# Designing a minibinder against a CheX-like domain

A phenylalanine sits on a β-strand of a CheX-like chemotaxis phosphatase domain protein from Bacillota, in a site made mostly of strands and loops. That site was the target for a 91-residue minibinder. Every structure and binding outcome here was predicted by a model, and none was measured.

Target sequence: MKTEQDIKKYDVLPGHVFVAALLDSVEQMSGFVLNEVQNDPESMPDHEIIGAMVLQGENAMLLTLETNKNSAAPLVSFMTGIETEALDAELLNDGITELINMVGGSARARLEATNYKFFLSVPFTLVGEGVKIVVKKRTDCFISRLVCDEIDVMLRVYKL

Starting binder: NLRLTANMLDADGEIVTLEIEVIRKPNGKHEVIIRWGDKIFRLDLNEPASLEIADGIYIDIQVSPSADGSGKFDVTLYIYKDDDDDDDDDD

Computed backbone of the complex, before any changes:
């Protein structure tokens, strides 16, 4: 042992807690089982849908989920019972907003007794076509890409 | 041209629509129109607009031409808290 508890006492975002929360939420909502991509997906993907939530607390964070229509459609279809071909931007927006609420709630329960405890805030979701949406002004960011055959989601956690 | 929409909640929990639109004017310049509920902002490219999207939570929105030369636009969103709460002066 060393002096010891010092090793990671700051600035390590609890990103894997949010990954676990996302995996559980997606499986609960839809039955899809996502896996974390081993090679960090550095590409700056042109995602059409970005859901975001500010996590208020001593170590305030921003959670984002980035995806595309082809990925969001099967999730939202299971949530609503509406066929994927009938989903419009408003339905996709609502479904991703609900997903990010579930992820935030699950992560909150897991972090309640830690220095990263937080209160949920109002989420929002942007659905864009033919535009690049960039969320930035961060120095510390956790990134993970989660996939299965039908779904590709980028999860980010920023320190505010 | 560009058009984005988002349904958000304001500080009172009411649904508010955010719309961001870029229009090319006859003189060749672009106008950025941002609608937040009944408010309308008319801006140039690269001119930021700040909105309070929840109590003490702000978003700065800036539309700029994409650096890749595609003729598309980047929408940059900066999300931050009031100074009195997330004040990291320690940096």

At the outset, binder M8 and I53 rested against the phenylalanine, F124, while the binder's seventh strand made backbone hydrogen bonds with target K132 and V134. Each candidate mutated the template, meaning the best binder so far.

## 1. K81->D + D86->S

Swapped into the template, these mutations left predicted binding about the same. Binder K81 had grazed target Q56, G57 and A60, while the aspartate only brushed L160. Position 86 made no lasting contact either way, so there was little to lose.

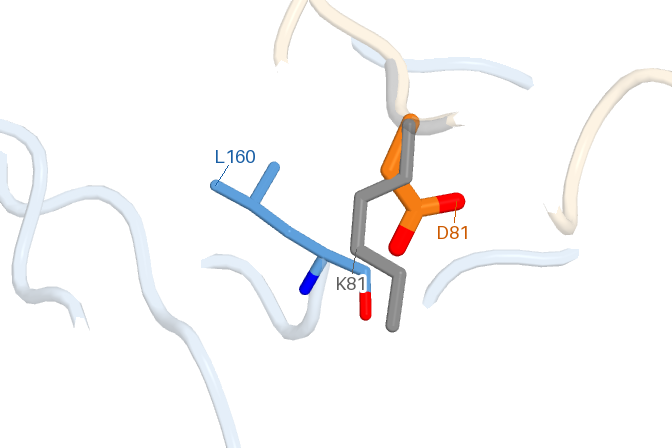
K81->D near target L160, with the old binder overlaid on the new pose (old side chain gray, new orange, target blue). Each close-up shows one of several predicted models, with close polar atoms joined by dashes; the description keeps to bonds found in a majority of the models.

## 2. T76->H + D86->N

The model estimated that this pair made little difference to binding. The histidine leaned on target V134, which threonine had only skimmed, and N86 stayed uninvolved. The pose shifted and binder L77 gained a backbone hydrogen bond to target K136, but the template stood.

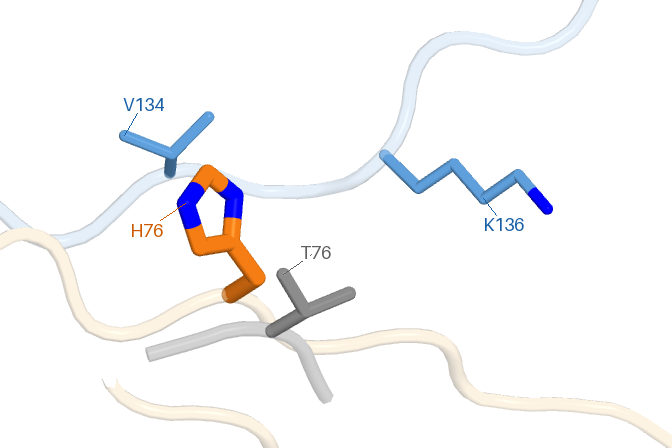
T76->H beside target V134 and K136.

## 3. K72->N + F73->E

This variant was predicted to bind about as tightly as the template. Neither original residue had held the target, and only E73 came to graze it, at V131 and K132. Binder I59 also reached target F124, with no evident payoff.

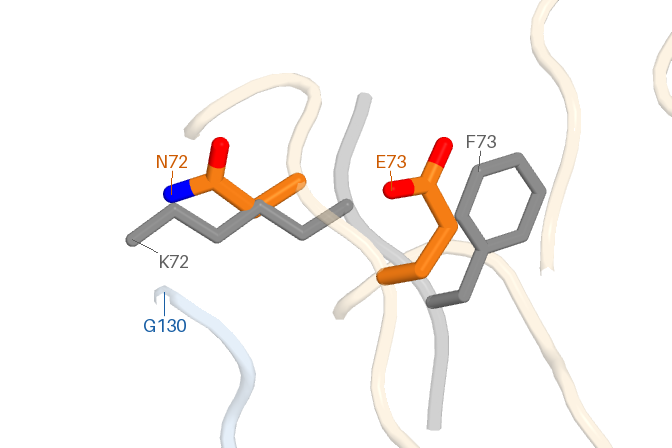
F73->E and K72->N near target G130.

## 4. K72->S + D86->E

Placed in the template, these changes hardly altered predicted binding. Both loop positions lacked steady contact before and after, which probably explains the tolerance.

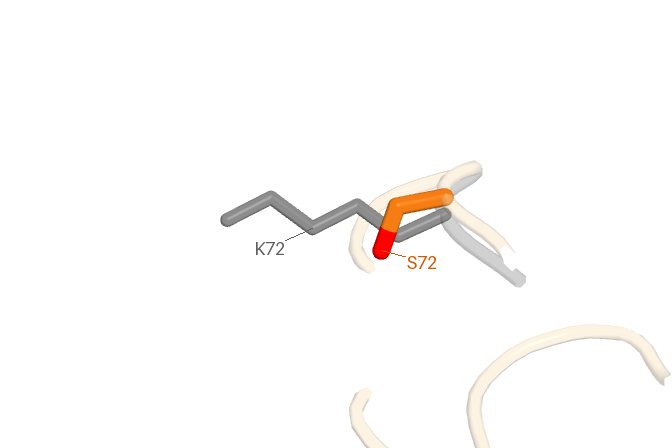
K72->S, with the old binder overlaid on the new pose and no target residue close enough to draw.

## 5. S66->K + D74->N

The model estimated that this pair boosted binding, and it became the template. Where serine had made no steady contact, K66 formed a salt bridge with target D46 and lay against E129. Position 74 traded a faint touch on target K132 for one on G130, and binder L77 reached target F124. A long, positive side chain plausibly suits these acidic loops, though neither mutation was tested alone.

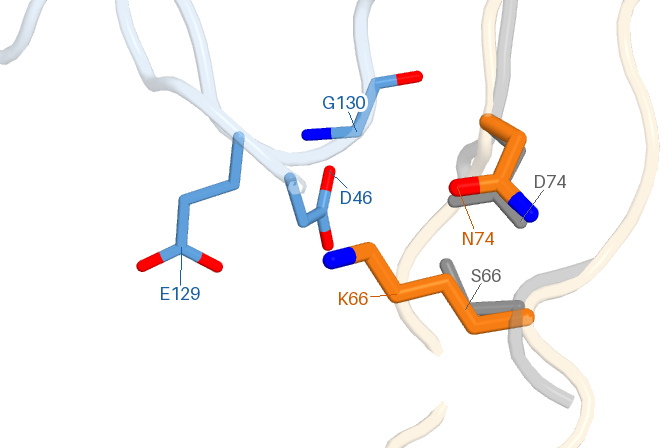
S66->K and D74->N with target D46, E129 and G130, the old binder overlaid on the new pose.

## 6. D55->T + Y80->R

This variant was predicted to bind less tightly than the template. T55 gave up the aspartate's slight contact with target Q56. R80 lay against target K136 as tyrosine had, perhaps putting like charges too close, and binder L77 lost target F124.

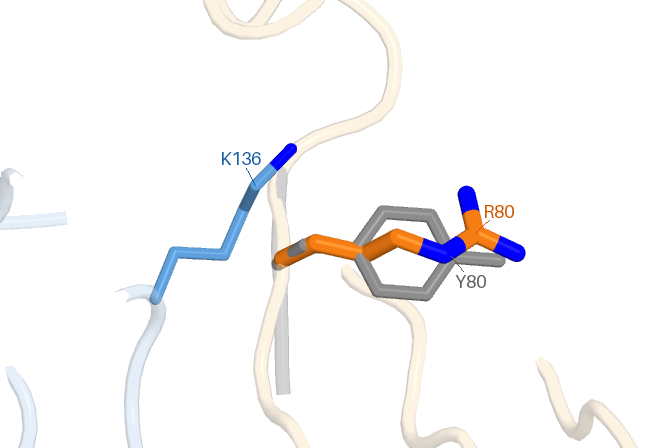
Y80->R against target K136.

## 7. Y78->Q + D88->W

Introduced into the template, these mutations impaired predicted binding. Q78 kept the tyrosine's contact with target V134 and added K136, while position 88 stayed out of the interface. Binder L77 again lost target F124. The aromatic ring may have supported the strand pairing better.

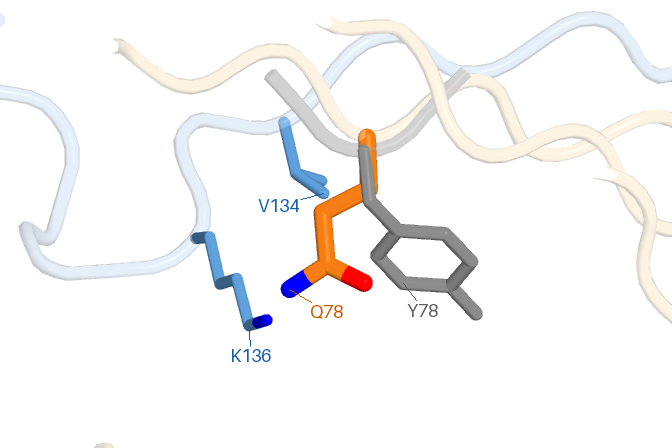
Y78->Q over target V134 and K136.

## 8. W36->F + D55->V

The model estimated a large boost in binding, making this the new template. Position 36 had no steady target contact before or after, and V55 dropped a faint one with target Q56, so their own contacts don't explain it. Elsewhere, binder L2 met target E129, L4 met V127, and K66 hydrogen-bonded to the E129 backbone. The binder may have settled into a better shape.

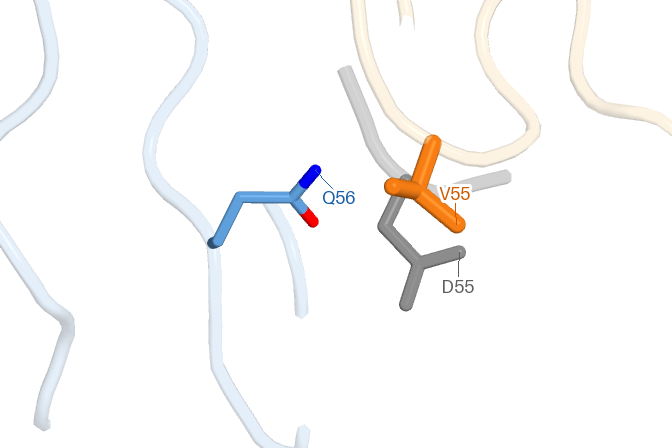
D55->V near target Q56.

## 9. Y78->L + K81->E

This variant was predicted to bind far less tightly than the template. L78 kept target V134 and K136 and added V135, while E81 still met L160. However, binder L2 left target E129, T5 lost its hydrogen bond to N93, and D60 its salt bridge with K136. Both replacements of Y78 fared poorly, hinting that the ring matters, though each had a companion mutation.

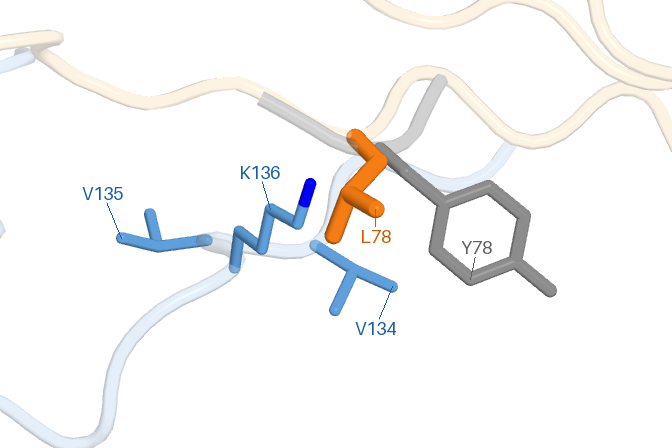
Y78->L beside target V134, V135 and K136.

## 10. V75->P + T76->Y

Swapped into the template, this pair severely impaired predicted binding. P75 touched target V131 and kept the backbone bond to K132 but lost the one to G130, as might be expected of a residue with no amide hydrogen. Y76 pressed on target K132, which threonine had only brushed. Binder K66 and K72 gained salt bridges to target E129, but L2 and L4 lost their holds on E129 and V127.

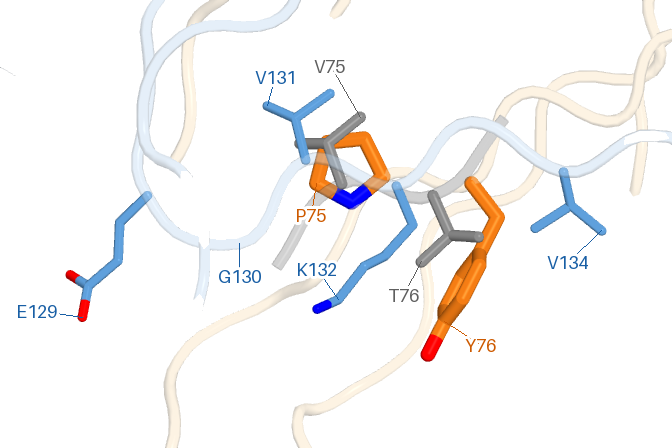
V75->P and T76->Y along target E129 to K132 and V134.

## 11. A6->T

The model estimated that this mutation strengthened binding, and it joined the template. Alanine had only skimmed target N93 and F124 to L126. Threonine nestled against F124 and L126 and hydrogen-bonded to the T125 backbone. Its methyl and hydroxyl groups seem well matched to a spot offering both greasy side chains and an available backbone.

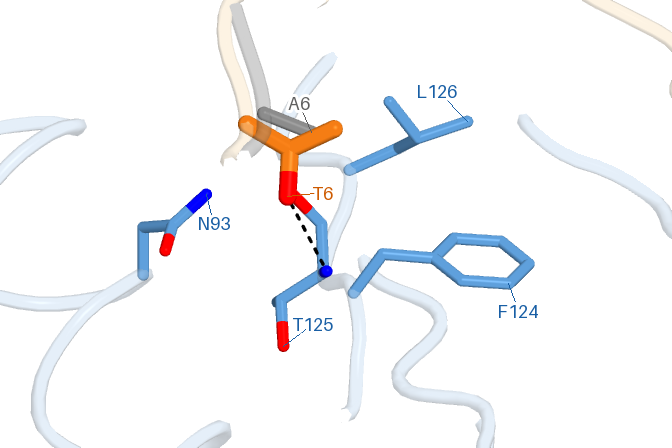
A6->T among target N93, F124, T125 and L126.

## 12. T6->V + I79->L

This variant was predicted to bind much more weakly than the template. Valine, similar in shape to threonine but lacking its hydroxyl, kept target F124 and lost both L126 and the T125 bond. L79 retained its backbone bonds and target L62 but exchanged I133 for L160. Binder L2 and L4 also slipped from target V127 to E129. Either mutation could be responsible.

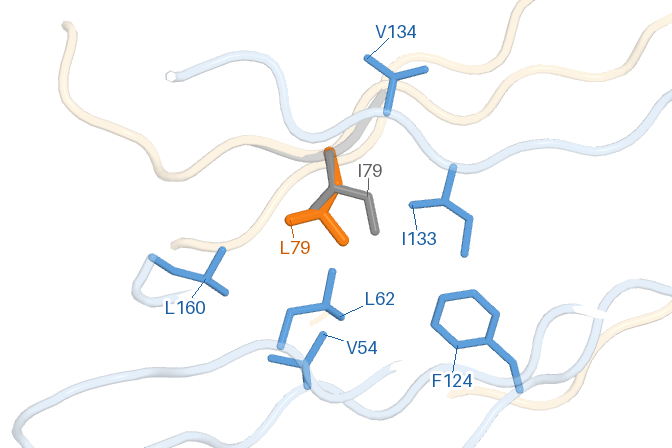
I79->L among target V54, L62, F124, I133, V134 and L160.

## 13. N7->Y + I53->Y

In the template, these mutations sharply reduced predicted binding. Position 7 still only grazed target P123 and F124. Y53 kept F124, added V54 and hydrogen-bonded to the V122 backbone, yet binder L2 and L4 lost target V127 to E129. The extra bulk may have displaced the binder's first strand.

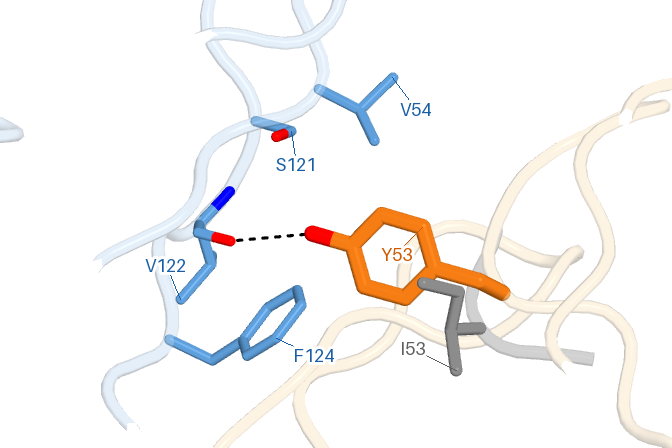
I53->Y beside target V54, S121, V122 and F124.

## 14. T76->I

The model estimated that this mutation diminished binding. Isoleucine rested on target K132 just as threonine had, but binder L2 lost target E129, and L4 lost L126 and V127. The local contact doesn't explain that, and histidine had been tolerated here in an earlier template.

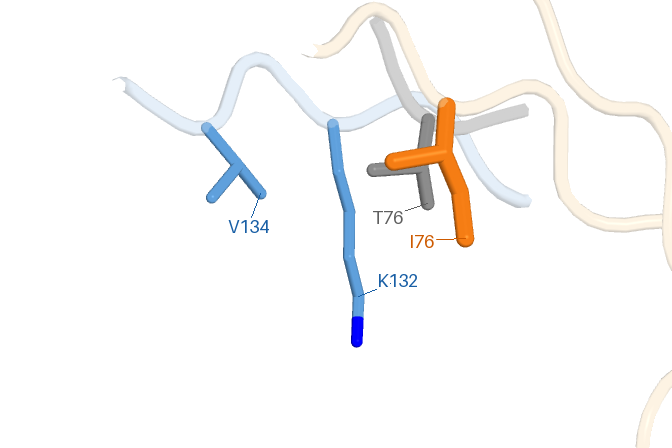
T76->I next to target K132 and V134.

## 15. I53->V + I79->R

This variant was predicted to bind far less tightly than the template, and the model could not place it reliably. Binder I53 had touched target F124, and I79 had sat against L62 and I133. Forcing a charge into that hydrophobic patch is a plausible cause, though the shorter valine may have contributed.

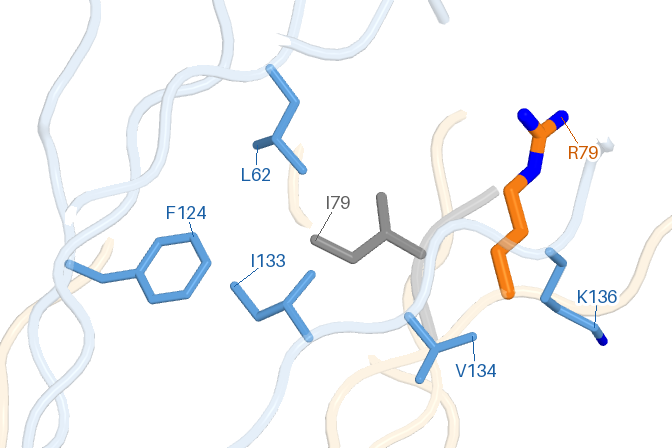
I79->R near target L62, F124, I133, V134 and K136, with the variant overlaid on the template's pose.

## What the target wants

Candidate 11 was the best design, carrying A6->T + W36->F + D55->V + S66->K + D74->N. It was predicted to bind far better than the start, with a confidently modelled interface.

Final binder: NLRLTTNMLDADGEIVTLEIEVIRKPNGKHEVIIRFGDKIFRLDLNEPASLEIAVGIYIDIQVSPKADGSGKFNVTLYIYKDDDDDDDDDD

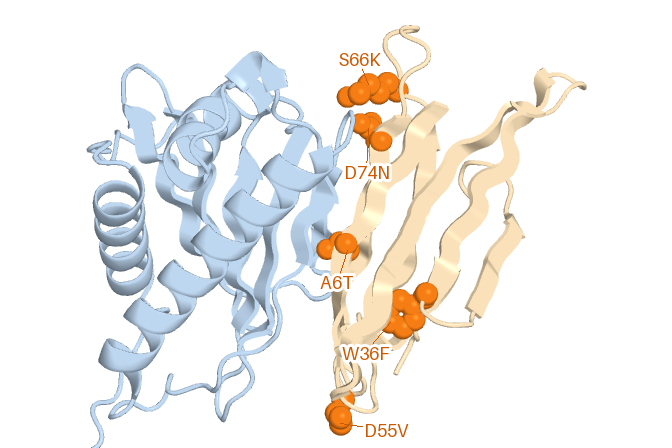
The final complex, with the target pale blue, the binder pale orange and the mutated side chains as orange spheres.

The predictions favor a binder that pairs its backbone with target G130, K132, V134 and K136, here through V75, L77 and I79. Hydrophobic side chains cover the adjoining patch: binder M8, I53 and L77 on target F124, and I79 on L62 and I133. Position 6 favors threonine, which combines packing with a bond to the target's T125 backbone.

Around that core, the favored design has lysine at 66 for target D46 and E129, aspartates at 60 and 84 for target K136 and K137, and tyrosines at 78 and 80. Binder L2 and L4 lie along target L126 to E129, and their contacts there frayed in many weaker candidates.

The predictions argue against isoleucine at 76 and, less certainly because these came in pairs, against proline in the pairing strand, arginine at 79 or 80, extra bulk at 53, and giving up Y78 or the hydroxyl of T6.